Side-chain changes in a minibinder against a DUF192 domain-containing protein

The target is a DUF192 domain-containing protein from Omnitrophica WOR_2 bacterium GWA2_47_8.

Target sequence: MKILNLTKNTVIASDVKIADTLATRGVGLLNRRIITEDQALIIKPCQSIHMFFMRFPIDVIFVNAENNVEGIVADIKPFQLSPIFFKASYAIELKSGRIRTTKTRVGDRISLAS

Starting binder sequence: MTEEEMKEMMRPEFKKGIENWEKEGHLGYSLEQLANAMAKAALDYFFAQGEDDAELLKRLAKEVFEEVLQ

Backbone model:
């Protein structure tokens, strides 16, 4: 699965996992020292995230049910909370810096492609 | 892992998390929402470490949260 930013014509990630249970979410990022540029974790449903027990910062893209970017939180650090994005349907967790390098902004169109 | 070992791992996370929440103007989270987020974070973390007792973890998280908050 790939995550595409159709508005900017960039690839957000090409190694994508979906976490929709406590077990899969916990095993995902918590057990890693680093996330690669190609990796993403989709958390669905999700309107906010926490960084408790996290060991490194990440980028987060919040996306609504119409696949438009509802919010972005760049370089969120351990021990922090994101704002609550009440219109968000899911979140995309990425290596820190990916929002900038993919030029992703609020309002951009996201595609989840096989 | 023992209960006390788990609580020792929670304490610095919860303390720093509460400090950041207060410093950032609460970010729209009530105290109860913060407590729920911290309890959920603890469950996720300790399940990944091989623990499997959700009710125990919820109790420990509540105890640590109240302890840190005073």
């Amino acid at each position: 699965m790939k995550i595409l930013n159709l508005t900017k014509n960039t690839v957000i990630a090409s190694d994508v996992k979906i976490a929709d249970t406590l077990a899969t979410r916990g095993v995902g990022l918590l057990n890693r020292r680093i996330i690669t540029e190609d990796q993403a974790l989709i958390i669905k449903p999700c309107q906010s995230i926490h960084m408790f027990f996290m060991r490194f910062p990440i980028d987060v893209i919040f996306v609504n049910a119409e696949n438009n970017v509802e919010g972005i939180v760049a370089d969120i650090k351990p021990f922090q909370l994101s704002p609550i994005f009440f219109k968000a349907s899911y979140a995309i967790e990425l290596k820190s810096g990916r929002i900038r390098t993919t030029k992703t902004r609020v309002g951009d169109r996201i595609s989840l492609a096989s | 892992m023992t209960e006390e070992e788990m609580k020792e791992m929670m304490r610095p996370e919860f303390k720093k998390g509460i400090e950041n929440w207060e410093k950032e103007g609460h970010l729209g989270y009530s105290l109860e929402q913060l407590a729920n987020a911290m309890a959920k974070a603890a469950l996720d973390y300790f399940f990944a470490q091989g623990e499997d007792d959700a009710e125990l973890l919820k109790r420990l998280a509540k105890e640590v949260f109240e302890e840190v908050l005073q």

All structures and binding effects here are computed predictions, not measurements.

1. The M9W plus L27I variant is predicted to bind the target worse than the starting binder. Trp9, in the first helix, only grazes target Phe53, as Met9 did. In the loop, Leu27 rests against target Leu81, whereas Ile27 finds no steady partner. That loss may be the cost, though the changes are not tested separately.

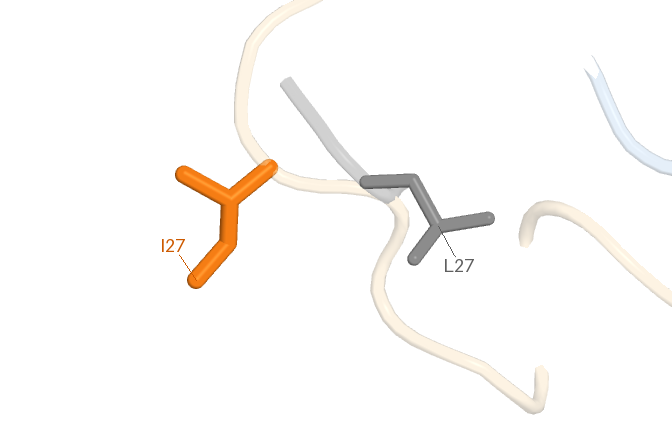
L27I, with the old binder overlaid on the new pose, the old side chain gray and the new one orange; target residues, blue elsewhere, are too distant to draw. In every panel, a dashed line is a polar contact in that particular model; a bond that most other predictions lack is treated as absent in the text.

2. So here's the deal with the E13K variant: its modelled binding is worse. Glu13, in the first helix, hydrogen-bonds to the backbone of target Phe53 and leans on target Phe53 and Phe79. Lysine keeps the packing but loses the bond, probably because an amine cannot replace a carboxylate as an acceptor.

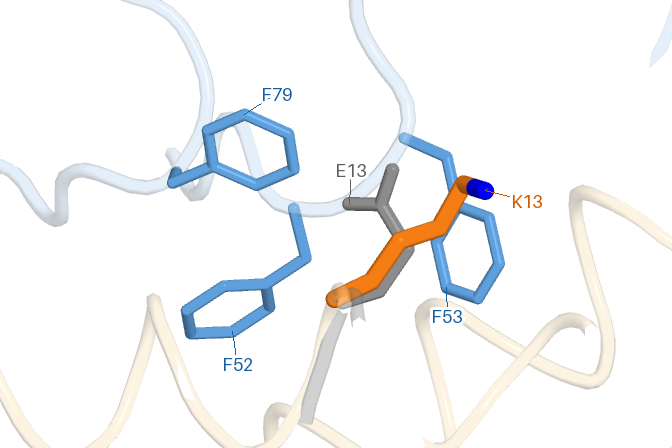
E13K with target Phe52, Phe53 and Phe79.

3. If G17R goes ahead, the parent sequence is expected to be the far better binder. Gly17, in the first helix, just brushes target Phe52 and Phe79. With arginine, the candidate cannot be placed reliably, suggesting there is no room for a long, charged side chain.

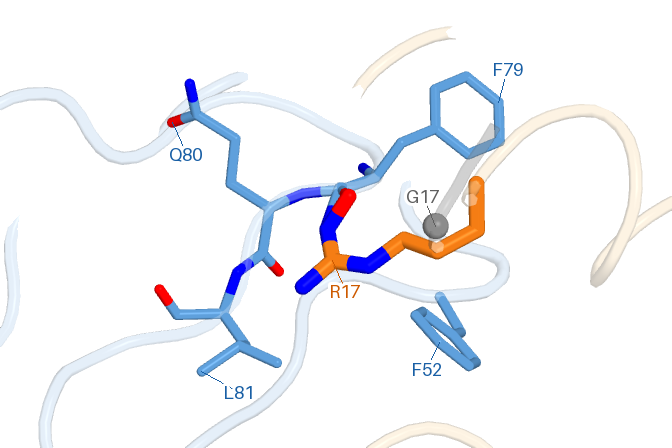
G17R with target Phe52, Phe79, Gln80 and Leu81.

4. The A41V variant binds far worse, according to the prediction. Ala41, in the second helix, nestles against target His50, Phe52 and Phe53, while valine leaves the binding geometry uncertain. The fit is probably too snug for a branched side chain.

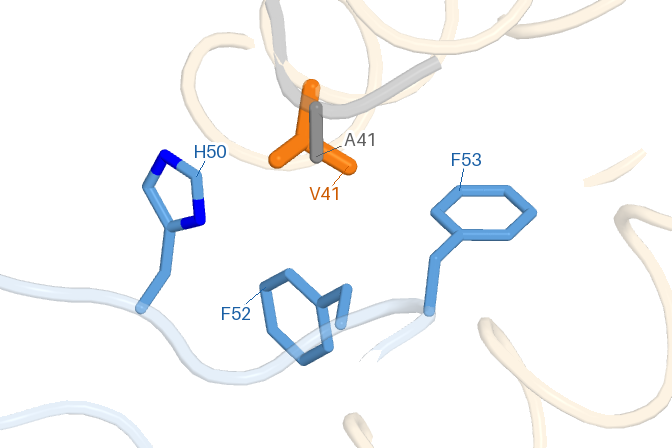
A41V with target His50, Phe52 and Phe53.

5. Here's the deal with E13I plus E24I: predicted binding is worse. Ile13 touches target Phe52 as well as Phe53 and Phe79, but gives up the backbone hydrogen bond. Position 24, further along that helix, merely shifts a faint contact from target Gln80 to Leu81. Read alongside E13K, this suggests the bond is worth more than extra greasy surface.

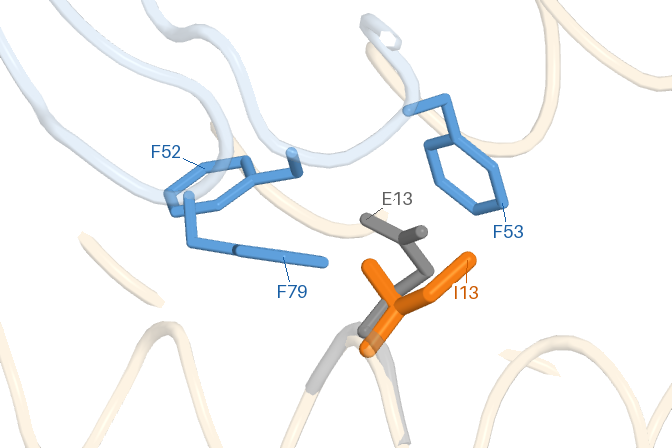
E13I with target Phe52, Phe53 and Phe79.

6. If Y29L goes ahead, the parent sequence keeps a large lead in computed binding. The loop's Tyr29 lies against target Leu81 and Ile84 and hydrogen-bonds to target Ser48 and the Ser82 backbone. Leucine's side chain can form neither bond, which may be why no dependable complex emerges.

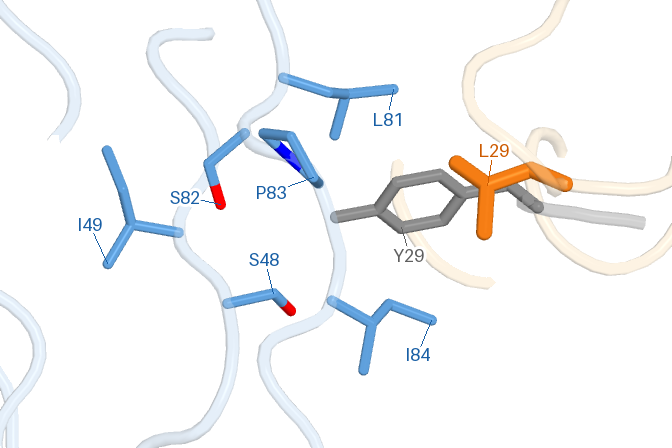
Y29L with target Ser48, Leu81, Ser82 and Ile84.

7. The Y29E plus F47Y variant is expected to bind worse. Glu29 retains only the contact with target Leu81. In the second helix, Tyr47 sits more firmly on target Leu22 than Phe47 did, and binder Glu13 picks up target Phe52, but these gains apparently fail to repay the loop's losses.

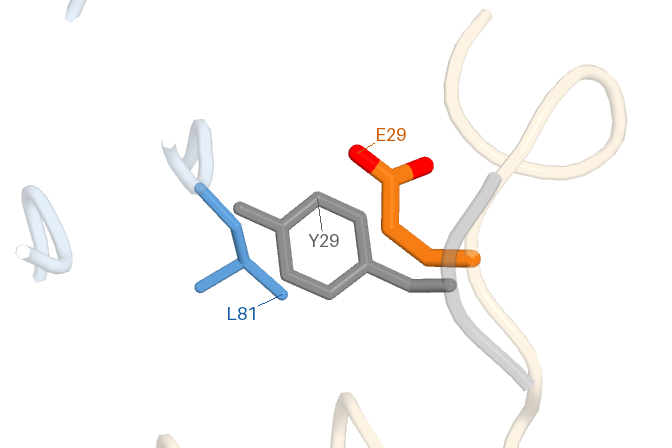
Y29E with target Leu81, the old binder overlaid on the new pose.

8. With L27E plus A42E, the deal is much worse predicted binding. In the parent sequence, Leu27 meets target Leu81 and the second helix's Ala42 meets target Phe53; the candidate has no trustworthy placement. Burying carboxylates against nonpolar groups is costly, so either change could be responsible.

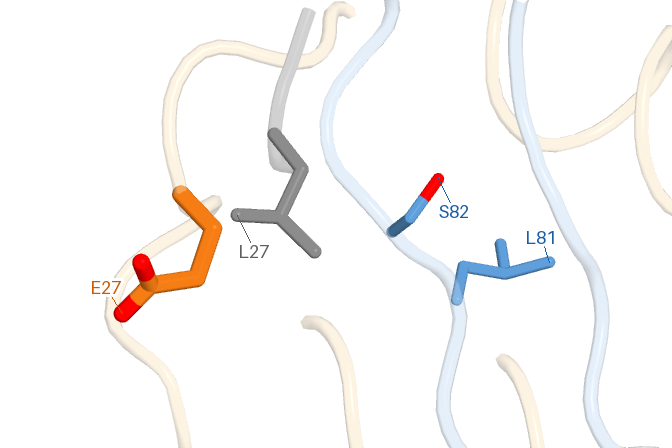
L27E with target Leu81 and Ser82.

9. If M38D and Y45K go ahead, the parent sequence is predicted to be the better binder by far. Met38 and Tyr45, in the second helix, cover target Phe52 and Phe53 respectively. Charged replacements leave the complex ill-defined, plausibly because those rings lose their nonpolar partners.

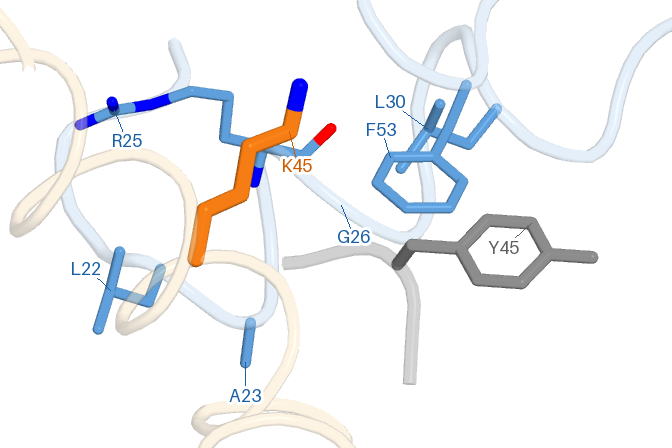
Y45K overlaid on the earlier design's pose, with target Leu22, Arg25, Leu30 and Phe53.

10. The G17V plus A48Q variant binds far worse in the model, with no convincing bound arrangement. Valine may crowd target Phe52 and Phe79, while glutamine may be too large where the second helix's Ala48 meets target Gly26. Their effects cannot be separated here.

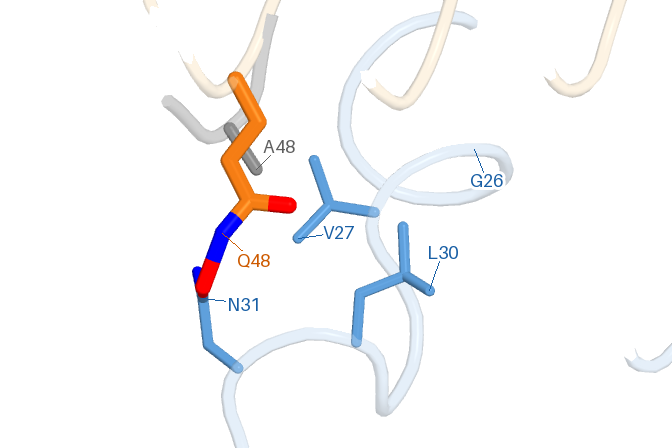
A48Q with target Gly26, Val27, Leu30 and Asn31.

11. So here's the deal with G17A: it is predicted to bind worse. Alanine makes real contact with target Phe52, which glycine only skims, so the contacts alone don't explain the drop. Given the arginine result, even a methyl group may hinder the helix's close approach.

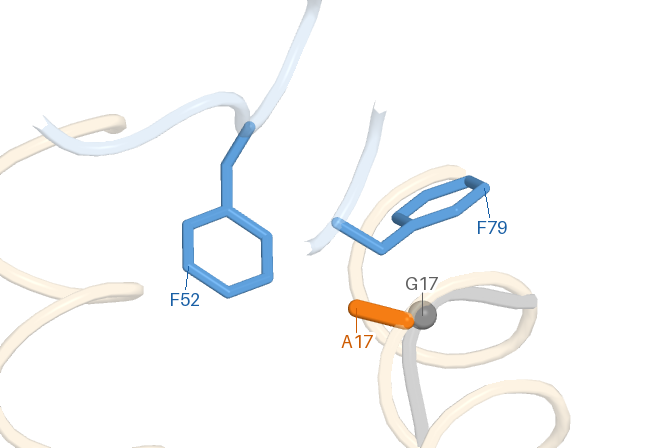
G17A with target Phe52 and Phe79, the old binder overlaid on the new pose.

12. If G17L and Y29T go ahead, the parent sequence stays far ahead in modelled binding. The candidate's position on the target is unresolved. Leucine adds bulk near target Phe52, where even alanine is unfavorable, and threonine is probably too short to reproduce tyrosine's bonds to target Ser48 and Ser82.

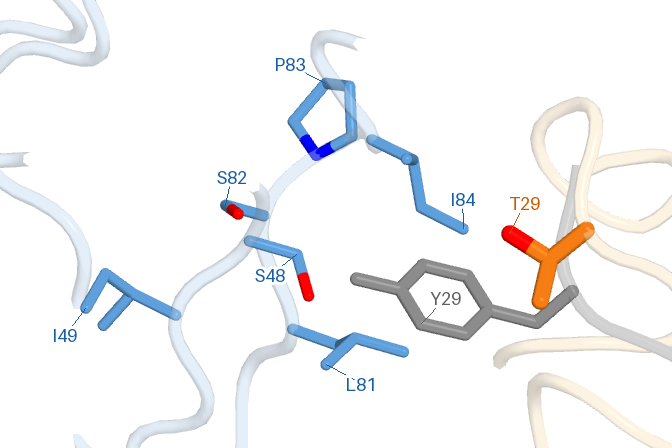
Y29T with target Ser48, Leu81, Ser82 and Ile84.

13. The Y29H plus Q49L variant is predicted to bind better, and it becomes the parent sequence. His29 loses the bond to target Ser48 but keeps target Leu81, Ile84 and the Ser82 backbone bond, so a smaller polar ring seems sufficient. Binder Leu27 gains contact with target Pro83. In the second helix, Gln49 grazed target Asn31, and Leu49 has no lasting contact. Neither change can take sole credit.

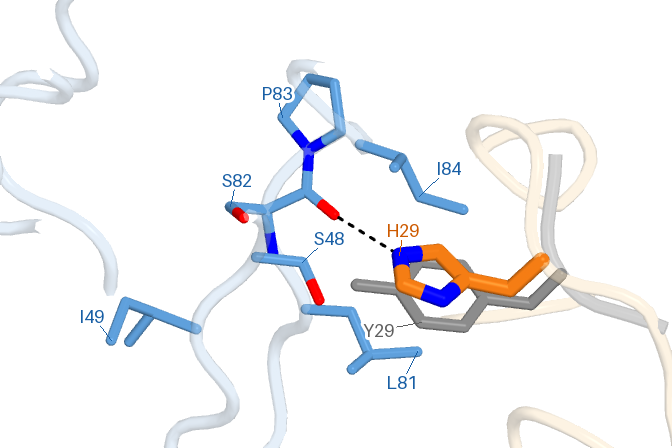
Y29H with target Ser48, Leu81, Ser82, Pro83 and Ile84.

14. The deal with D44Q is that computed binding stays about the same. Asp44, in the second helix, hardly reaches target Leu22. Gln44 settles against it and hydrogen-bonds to target His50, and binder Leu43 also meets target Leu22. The added contacts bring no clear benefit, and Asp44 stays.

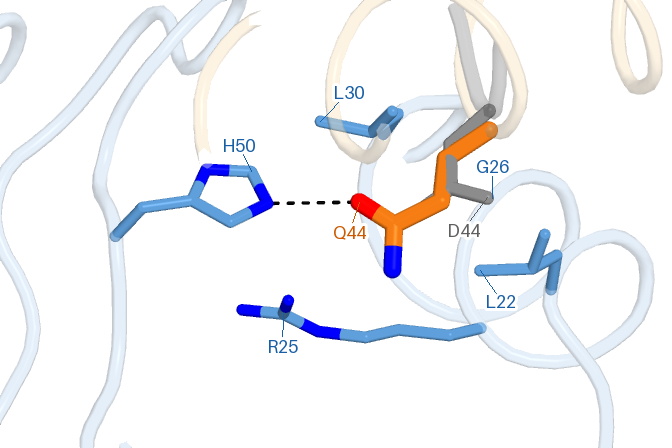
D44Q with target Leu22, Arg25 and His50.

15. If H29Y and A41V go ahead, the parent sequence is expected to bind much better than the candidate. Neither the loop's contacts around target Leu81 nor the helix's around target Phe52 can be placed with confidence. Valine is the likelier culprit, since it was damaging alone and the starting binder accommodates Tyr29.

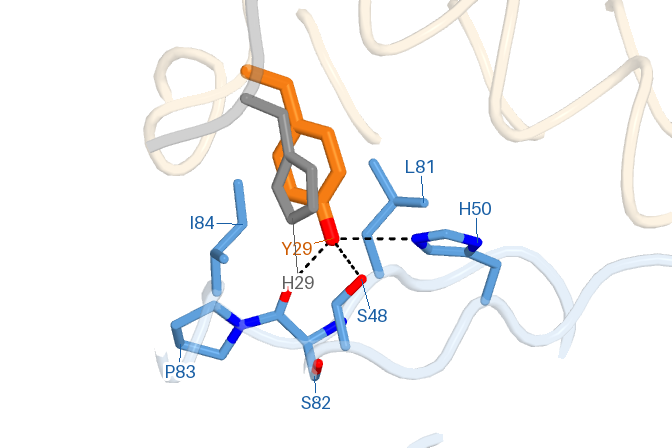
H29Y with target Ser48, Leu81, Ser82 and Ile84.

16. The A37I variant binds better, by prediction, and is carried forward. Ala37, in the second helix, scarcely reaches target His50 and Phe52. Isoleucine presses against both and extends to target Leu81, probably filling space that alanine leaves empty.

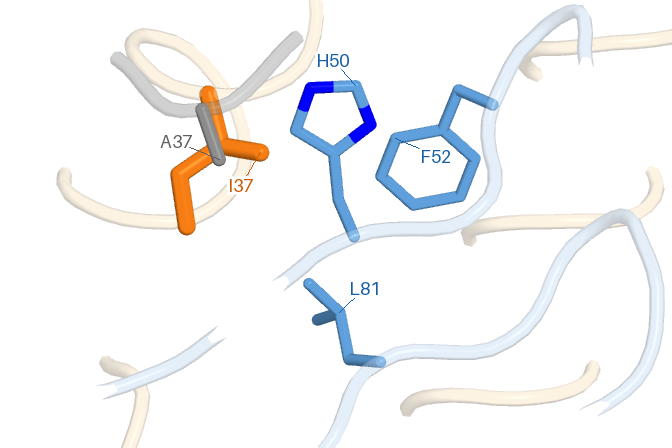
A37I with target His50, Phe52 and Leu81.

17. Here's the deal with E13H plus L34F: modelled binding is far worse, with no reliable docking arrangement. Histidine may fail to reproduce Glu13's bond to the target Phe53 backbone, and phenylalanine may overfill the spot where the second helix's Leu34 meets target Phe52.

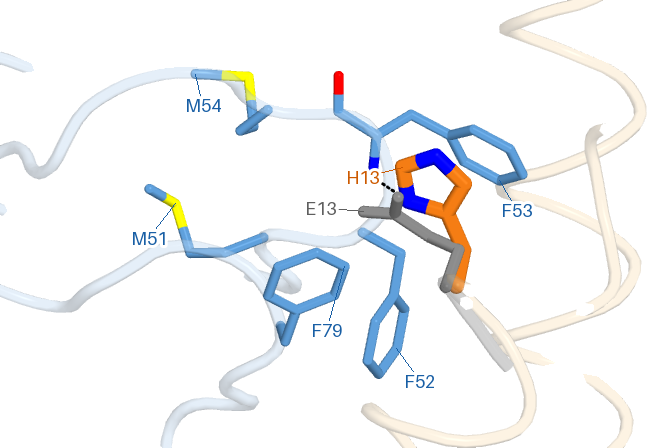
E13H with target Phe52, Phe53 and Phe79.

18. If A41E goes ahead, the parent sequence remains much the stronger predicted binder. Glu41 still touches target Phe52 and Phe53 but loses His50. Binder His29 loses its bond to the target Ser82 backbone, and target Leu81 trades binder Ile37 for Trp21 and Leu34. A larger, charged group in this tight spot seems to shift the whole interface.

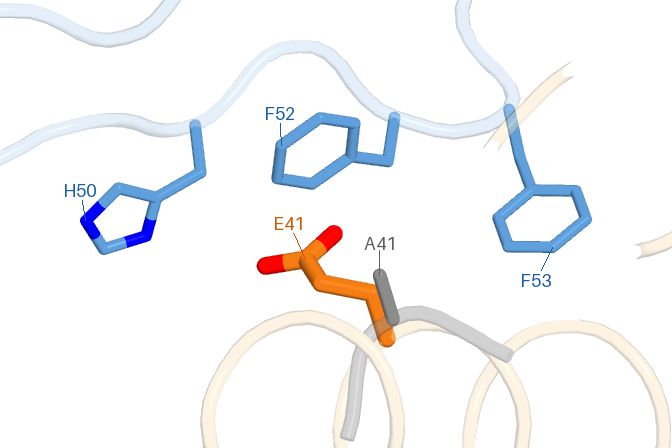
A41E with target His50, Phe52 and Phe53.

The best design overall carries Y29H, A37I and Q49L. Its interface is confidently modelled, and it is predicted to bind far better than the starting binder.

Final sequence: MTEEEMKEMMRPEFKKGIENWEKEGHLGHSLEQLANIMAKAALDYFFALGEDDAELLKRLAKEVFEEVLQ

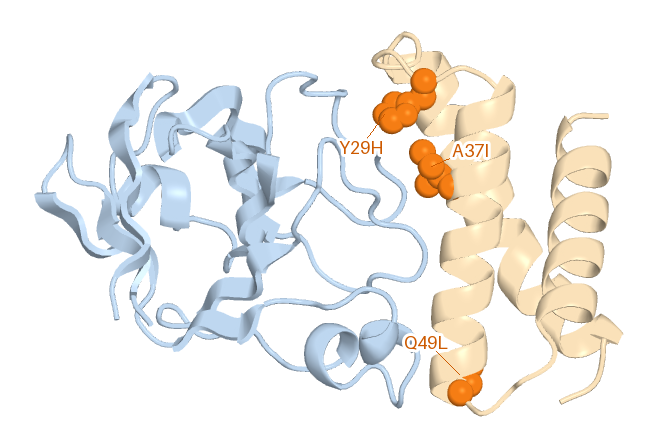
The final complex, with the target pale blue, the binder pale orange and side chains that differ from the start as orange spheres.

So what does this target want? The predictions favor nonpolar cover for target Phe52 and Phe53, supplied by binder Phe14, Leu34, Ile37, Met38, Ala41, Ala42 and Tyr45. Size matters locally: binder position 37 benefits from isoleucine's bulk, while 41 does best as alanine and 17 as glycine.

Around that core, they favor hydrogen bonds to the target backbone, from binder Glu13 to Phe53, binder Asn20 to Phe79, and a polar ring at binder position 29, histidine or tyrosine, to Ser82. That ring also covers target Leu81 and Ile84, with binder Leu27 alongside. They argue against enlarging binder residues 17 or 41, putting charge into the nonpolar core, and giving up the backbone bonds for extra packing.